Nanobody design against the Gly44–Leu47 loop of the transcriptional regulator TfdS

The most distinctive residue of this site is Phe45, an aromatic side chain in a short loop of the target, flanked by Gly44 and Gln46. Beside the loop lie helix residues Ile36, Asn37, Gly40 and Ala41, and the strand Phe48–Thr51 follows it. The target is TfdS from Clostridium, a helix-turn-helix transcriptional regulator, a class of proteins that bind DNA.

Target sequence: MQIDKIIYFISVADNLNFTKVAQECHLAQPVISQQINSLGAEVGFQLFIRTSKSVVLTEAGKVFYEEVKNVVEGYKNAVRKAESVAFGFKGLITIGICGALKKFFCHKF

The binder was a nanobody, numbered here sequentially along the chain.

Starting binder sequence: EVQLVESGGGVVQPGGSLRLSCVASRIDISGAWIAWYRQTPGNQRDWLATIFADGTTSYADSVKGRFTVSRDNAKNTVYLQMNSLRPEDTALYYCRDLNSGYWGQGTLVTVSS

The structures are predicted models, and every binding outcome was likewise estimated by computation; none has been measured.

In the starting model, the binder's Trp33 (CDR1) lay against target Asn37, Gly40 and Gln46. Phe52 (CDR2) covered Asn37 and Ala41, while Trp47 (framework) and Thr50 (CDR2) also met the helix. Ser58 (CDR2) hydrogen-bonded to Ser38. In CDR3, the Arg96 side chain hydrogen-bonded to the backbone of Gly44, and Leu98 packed against that glycine.

1. The first design combined p.Phe52Leu + p.Asn99His, and its predicted binding was reduced, so the starting binder remained the best design so far. Phe52 had packed on target Asn37 and Ala41, and Asn99 in CDR3 had only grazed Gln46. Neither new side chain could be placed reliably. Leucine lacks the flat aromatic face of phenylalanine, which may have mattered, but the two effects were not separated.

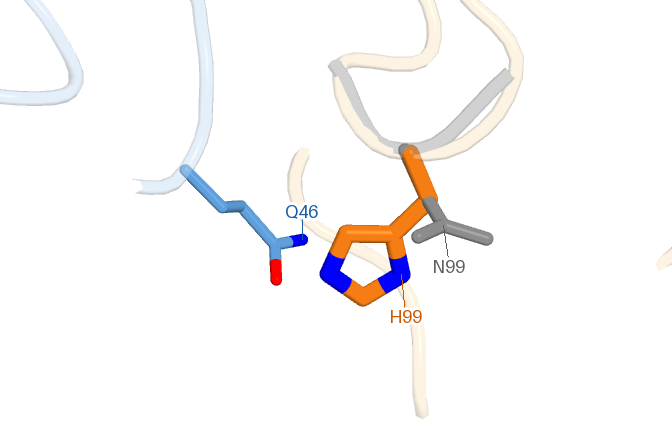
Close-up of p.Asn99His, laid onto the earlier design's pose, with the old side chain gray, the new one orange and target Gln46 blue. Here and below, any dashes link polar atoms that lie close in one sampled model; the text counts only contacts that most of the models share.

2. The replacement p.Leu98Phe, in CDR3, was expected to give a weaker binder than the starting design, which was kept. Leu98 had rested on target Gly44; the phenylalanine had no dependable position there. The larger, rigid ring was perhaps harder to accommodate beside the loop.

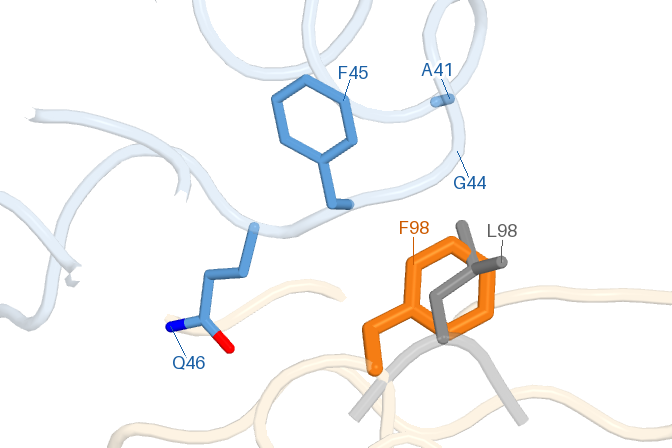
Close-up of p.Leu98Phe, with target Ala41, Gly44, Phe45 and Gln46.

3. Next, p.Leu98Phe + p.Asn99Asp was tried, and computed binding went down; the starting binder still led. The leucine's packing on Gly44 and the slight touch of Asn99 on Gln46 were both replaced by uncertain placements. The bulk of phenylalanine is again a plausible cause, although the added negative charge at position 99 may have contributed.

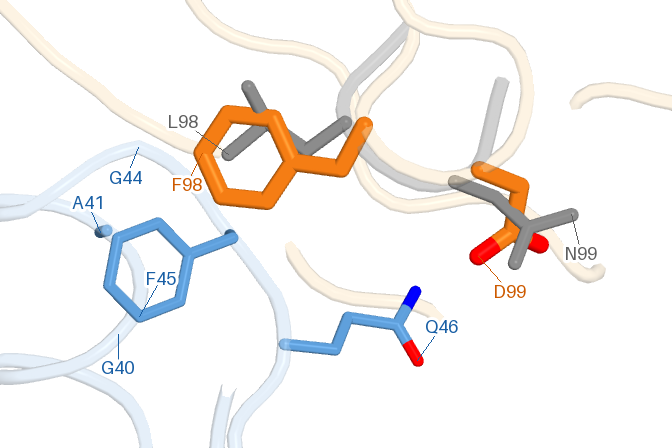
Close-up of p.Leu98Phe + p.Asn99Asp, laid onto the earlier design's pose, with target Gly40, Ala41, Gly44, Phe45 and Gln46.

4. The design carrying p.Phe52Asn + p.Leu98Tyr was predicted to be harmful to binding, and the starting binder was retained. Phe52 had covered Asn37 and Ala41 on the target helix, and Leu98 had packed on Gly44. No trustworthy contacts could be assigned to either replacement. Asparagine offers little nonpolar surface for Ala41, a likely but unproven part of the loss.

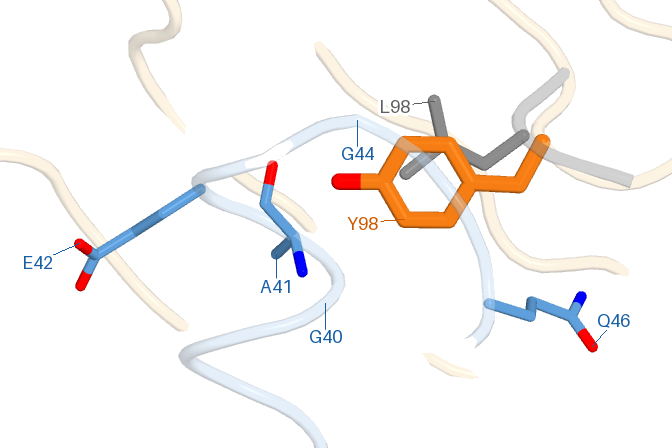
Close-up of p.Leu98Tyr, laid onto the earlier design's pose, with target Gly40, Ala41, Glu42, Gly44 and Gln46.

5. With p.Phe52Leu + p.Ser58Ala, both in CDR2, the modelled interaction got weaker, and the starting binder stayed in front. Phe52 had packed on Asn37 and Ala41, while Ser58 had hydrogen-bonded to Ser38. Alanine has no hydroxyl group with which to keep that bond, which may explain part of the drop; the share due to leucine is unknown.

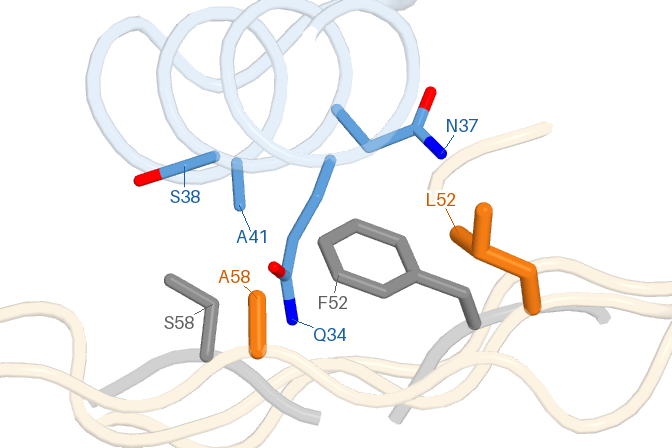
Close-up of p.Phe52Leu + p.Ser58Ala, with target Gln34, Asn37, Ser38 and Ala41.

6. The replacement p.Ala32Leu, in CDR1, was predicted to be helpful, and it became the best design so far. Ala32 had made no steady contact; Leu32 lightly touched Gln46. The whole pose shifted: the backbones of Gly31 and Trp33 now hydrogen-bonded to Gln46, and Trp33 packed on Phe45. In exchange, Trp33 left Asn37, and Trp47 left Ala41 and Glu42. The gain probably came more from this rearrangement than from leucine's own small contact.

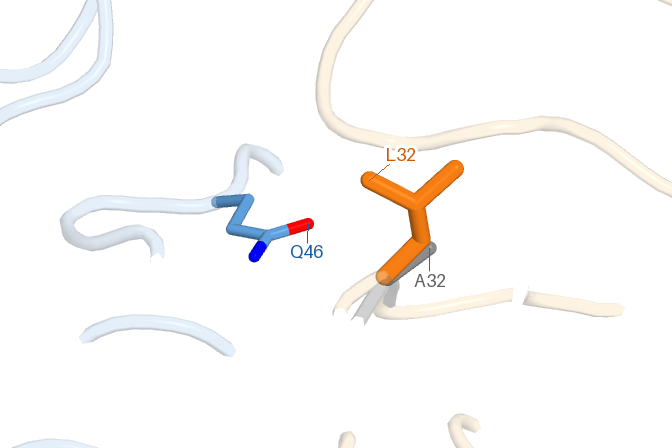
Close-up of p.Ala32Leu, with the old binder laid onto the new pose and target Gln46 shown.

7. Building on the Leu32 binder, p.Leu32Val + p.Arg96Pro caused a large fall in predicted binding, so the Leu32 binder was kept. Leu32 had brushed Gln46, and Arg96 had by then only a marginal contact with Gly44. Neither substitute settled into a reliable position. Proline removes arginine's long, charged side chain, a reasonable suspect, but the pair cannot be divided.

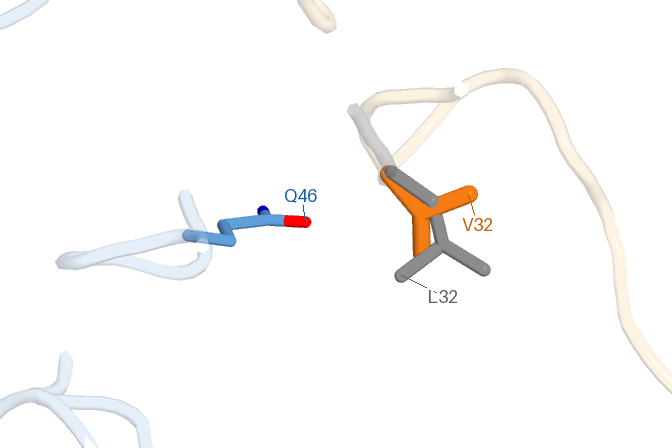
Close-up of p.Leu32Val, laid onto the earlier design's pose, with target Gln46.

8. For p.Leu98Ile, predicted binding was essentially unchanged, and the Leu32 binder remained the reference. Leu98 had packed on Gly44 and Phe45 and paired backbone to backbone with Gln46. Ile98 kept the packing, but the pose moved: Trp33 regained Asn37 and Trp47 regained Ala41 and Glu42, while the backbone bonds from Gly31 and Trp33 to Gln46 disappeared, as did Trp33's packing on Phe45. Leucine and isoleucine are similar in size and greasiness, consistent with an even trade.

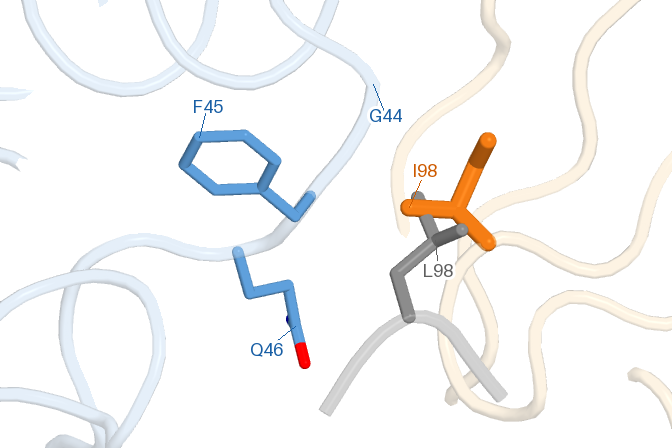
Close-up of p.Leu98Ile, with target Gly44, Phe45 and Gln46.

9. The single replacement p.Leu32Thr was expected to be a far weaker binder than the Leu32 design, which stayed the best so far. The leucine's light touch on Gln46 gave way to an unreliable placement. Threonine is shorter and more polar, so it may not support the same arrangement of CDR1, though so small a lost contact does not by itself explain so large a drop.

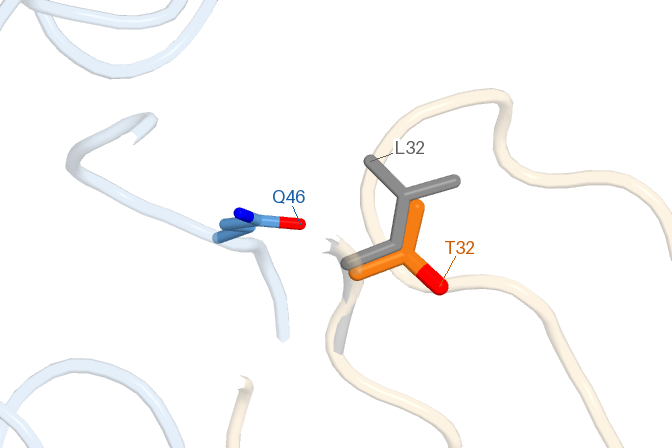
Close-up of p.Leu32Thr, with target Gln46.

10. Combining p.Trp33His in CDR1 with p.Asp54Tyr in CDR2 made the modelled interaction much weaker, and the Leu32 binder was carried forward. Trp33 had packed on Gly40, Phe45 and Gln46 and bonded to Gln46 through its backbone; Asp54 had hydrogen-bonded to Asn37. Those contacts were not dependably replaced. Histidine presents much less aromatic surface than tryptophan, a likely contributor, with the effect of tyrosine unresolved.

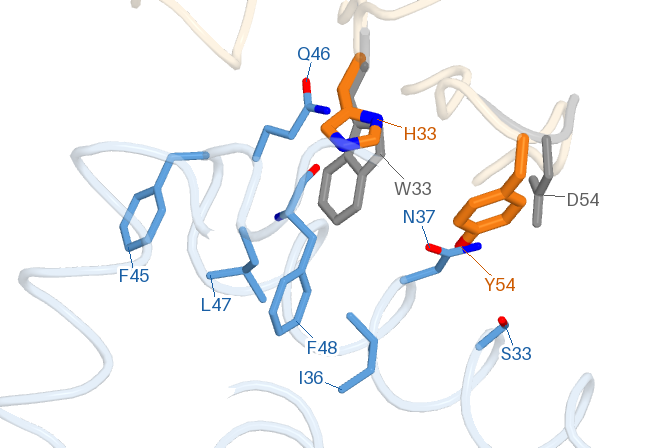
Close-up of p.Trp33His + p.Asp54Tyr, laid onto the earlier design's pose, with target Ser33, Ile36, Asn37, Phe45, Gln46, Leu47 and Phe48.

11. In p.Phe52Tyr + p.Asn99Asp, computed binding went down sharply, leaving the Leu32 binder in place. Phe52 had packed on Asn37, and Asn99, better engaged in this pose than in the starting one, had packed on Gln46. Both positions became uncertain. Tyrosine keeps the ring but adds a polar hydroxyl, while aspartate adds charge; either could have been responsible.

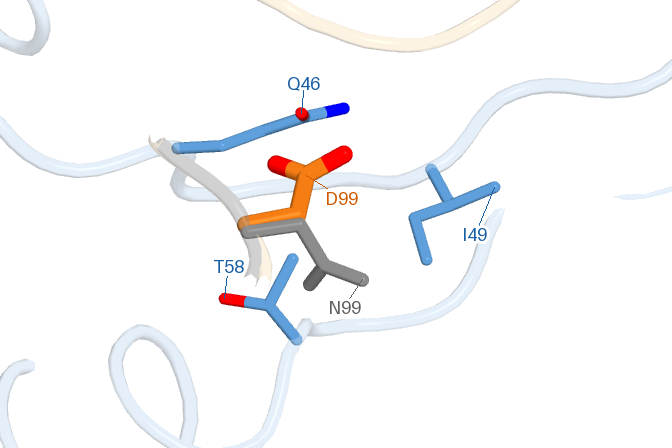
Close-up of p.Asn99Asp, laid onto the earlier design's pose, with target Gln46, Ile49 and Thr58.

12. The CDR1 pair p.Leu32Ser + p.Trp33His was predicted to be strongly harmful, and the Leu32 binder kept its place. Leu32 had touched Gln46 lightly, whereas Trp33 had packed on Gly40, Phe45 and Gln46 and made a backbone bond to Gln46. No confident arrangement survived. Both changes removed nonpolar surface, which probably hurt, but their contributions remain entangled.

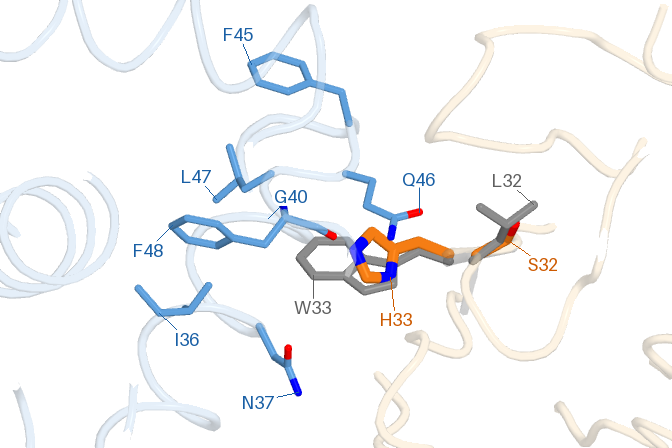
Close-up of p.Leu32Ser + p.Trp33His, laid onto the earlier design's pose, with target Ile36, Asn37, Gly40, Phe45, Gln46, Leu47 and Phe48.

13. The replacement p.Gly31Ser, in CDR1, was predicted to be harmless: it neither improved nor reduced binding noticeably, and the Leu32 binder was retained. Gly31 had hydrogen-bonded to Gln46 through its backbone, and Ser31 did the same. Because the bond does not use the side chain, a small polar one was apparently tolerated.

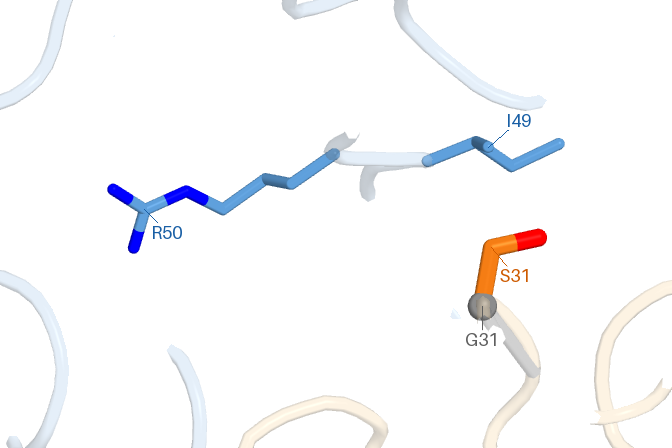
Close-up of p.Gly31Ser, with target Ile49 and Arg50.

14. On its own, p.Trp33Ser produced a large drop in predicted binding, and the Leu32 binder was still the one to beat. Trp33 had packed on Gly40, Phe45 and Gln46, with a backbone bond to Gln46. Serine could not be placed with confidence. Its tiny polar side chain cannot supply tryptophan's broad aromatic surface, the likeliest reason for the loss.

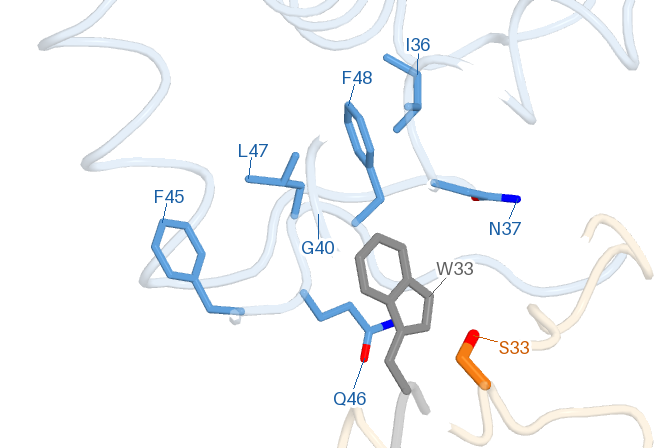
Close-up of p.Trp33Ser, with target Ile36, Asn37, Gly40, Phe45, Gln46, Leu47 and Phe48.

15. With p.Ile34Met + p.Leu98Gln, predicted binding was improved, and this became the best design so far. Residue 34 made no steady target contact before or after. Gln98 kept Phe45 and the backbone pairing with Gln46, and its side chain hydrogen-bonded to the backbone of Gly44. Phe52 also gained Ala41, and Arg96 bonded to the Gly44 backbone. Glutamine's polar group suits an exposed backbone, but methionine's share was not isolated.

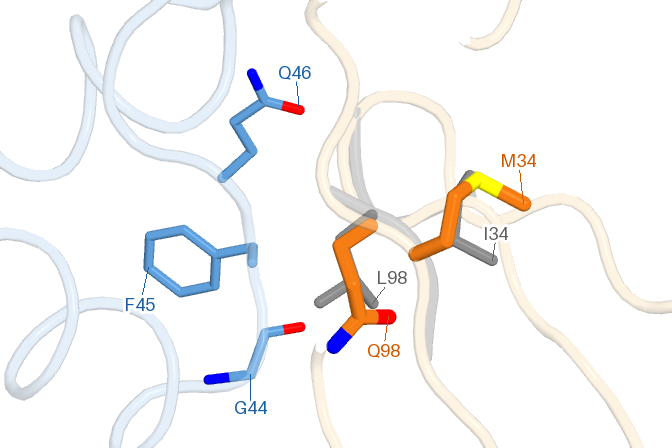
Close-up of p.Ile34Met + p.Leu98Gln, with target Gly44, Phe45 and Gln46.

16. Adding p.Gly31Asp + p.Ala53Ser gave a binder expected to be stronger, and it took over as the best design so far. The backbone of residue 31 still bonded to Gln46, and residue 53 in CDR2 made no steady contact in either version. The listed contacts therefore do not explain the gain. Aspartate's negative charge might favor a region containing the target's Arg50, but no such contact was seen.

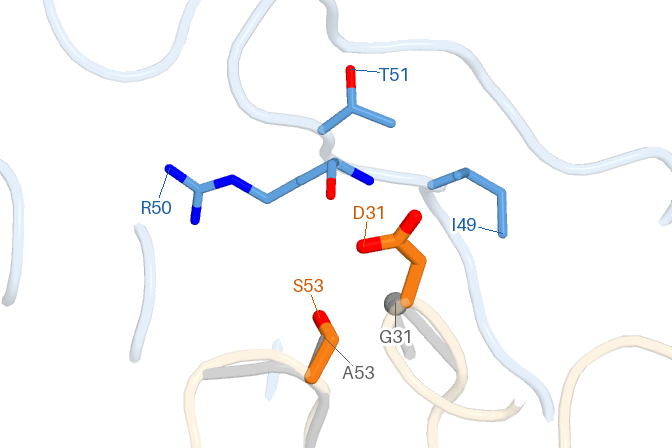
Close-up of p.Gly31Asp + p.Ala53Ser, with target Ile49, Arg50 and Thr51.

17. The CDR3 replacement p.Arg96Gly was predicted to be severely harmful, so the Asp31/Ser53 binder was kept. The Arg96 side chain had hydrogen-bonded to the backbone of Gly44. Glycine has no side chain to form that bond, which offers a simple explanation for at least part of the loss.

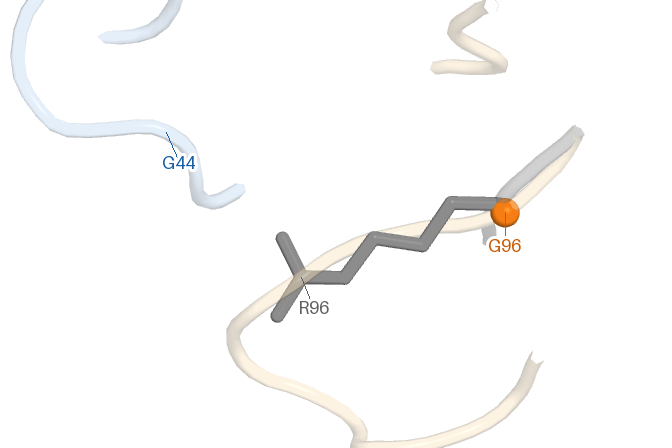
Close-up of p.Arg96Gly, laid onto the earlier design's pose, with target Gly44.

18. Finally in CDR1, p.Asp31Gly + p.Leu32Val left the modelled interaction weaker, and the Asp31/Ser53 binder held its position. Gly31 preserved the backbone bond to Gln46. Val32 still touched Gln46 but lost leucine's light contact with Ile49, and Phe52 no longer packed on Ala41. Valine's shorter reach fits the loss at Ile49; losing the aspartate's charge may also have counted.

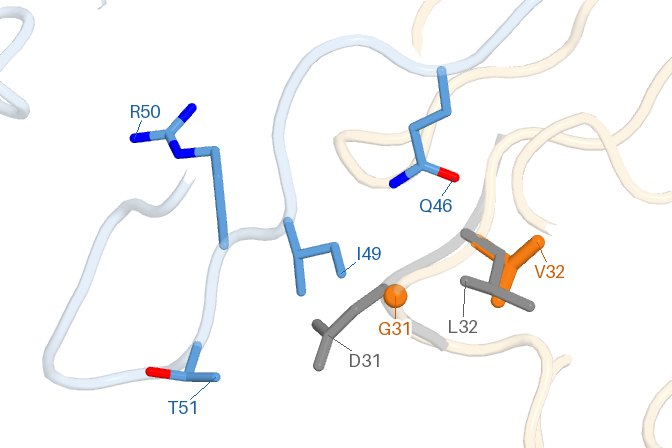
Close-up of p.Asp31Gly + p.Leu32Val, with target Gln46, Ile49, Arg50 and Thr51.

The best design overall was the one from trial 16, carrying Asp31, Leu32, Met34, Ser53 and Gln98. Its predicted binding was far better than that of the starting binder, although its modelled interface was only moderately confident.

Final binder sequence: EVQLVESGGGVVQPGGSLRLSCVASRIDISDLWMAWYRQTPGNQRDWLATIFSDGTTSYADSVKGRFTVSRDNAKNTVYLQMNSLRPEDTALYYCRDQNSGYWGQGTLVTVSS

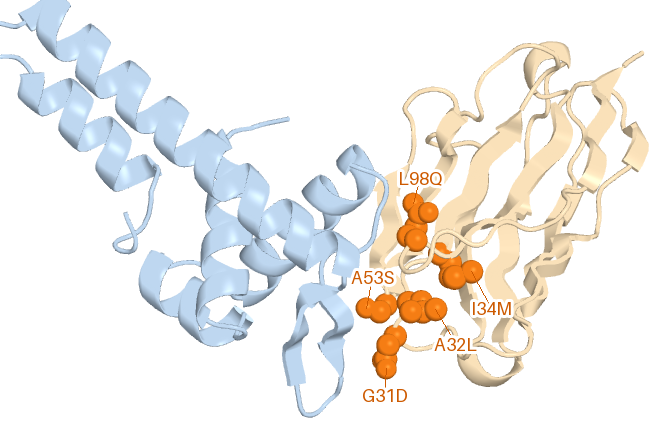
The whole final complex, with the target pale blue, the binder pale orange and the side chains that differ from the start as orange spheres.

What this target wants from a binder, as far as the predictions show, is a broad aromatic surface against the helix and loop, with hydrogen bonds to the loop around it. At position 33 they favor tryptophan, which packs on Asn37, Gly40, Phe45 and Gln46; serine alone was very damaging, and histidine failed in both combinations. At position 96 they favor arginine for its bond to the Gly44 backbone. Glycine was a poor substitute, as was proline in a paired change.

Position 32 favors leucine over alanine and threonine, while valine and serine fared badly only in combinations. At position 98, leucine and isoleucine were equivalent, and glutamine looked promising alongside Met34. Phenylalanine is best avoided there, and tyrosine is doubtful. Phe52 is worth keeping for Asn37 and Ala41, since every design that replaced it lost ground, though always with a second change present.

Asn99 against Gln46, and Asp54 against Asn37, also merit caution, with the same reservation. Position 31 mainly offers its backbone to Gln46: glycine and serine were equivalent, and aspartate was favored only together with Ser53. Thr56, which hydrogen-bonds to Asn37 in the final model, was never varied, so its importance remains open.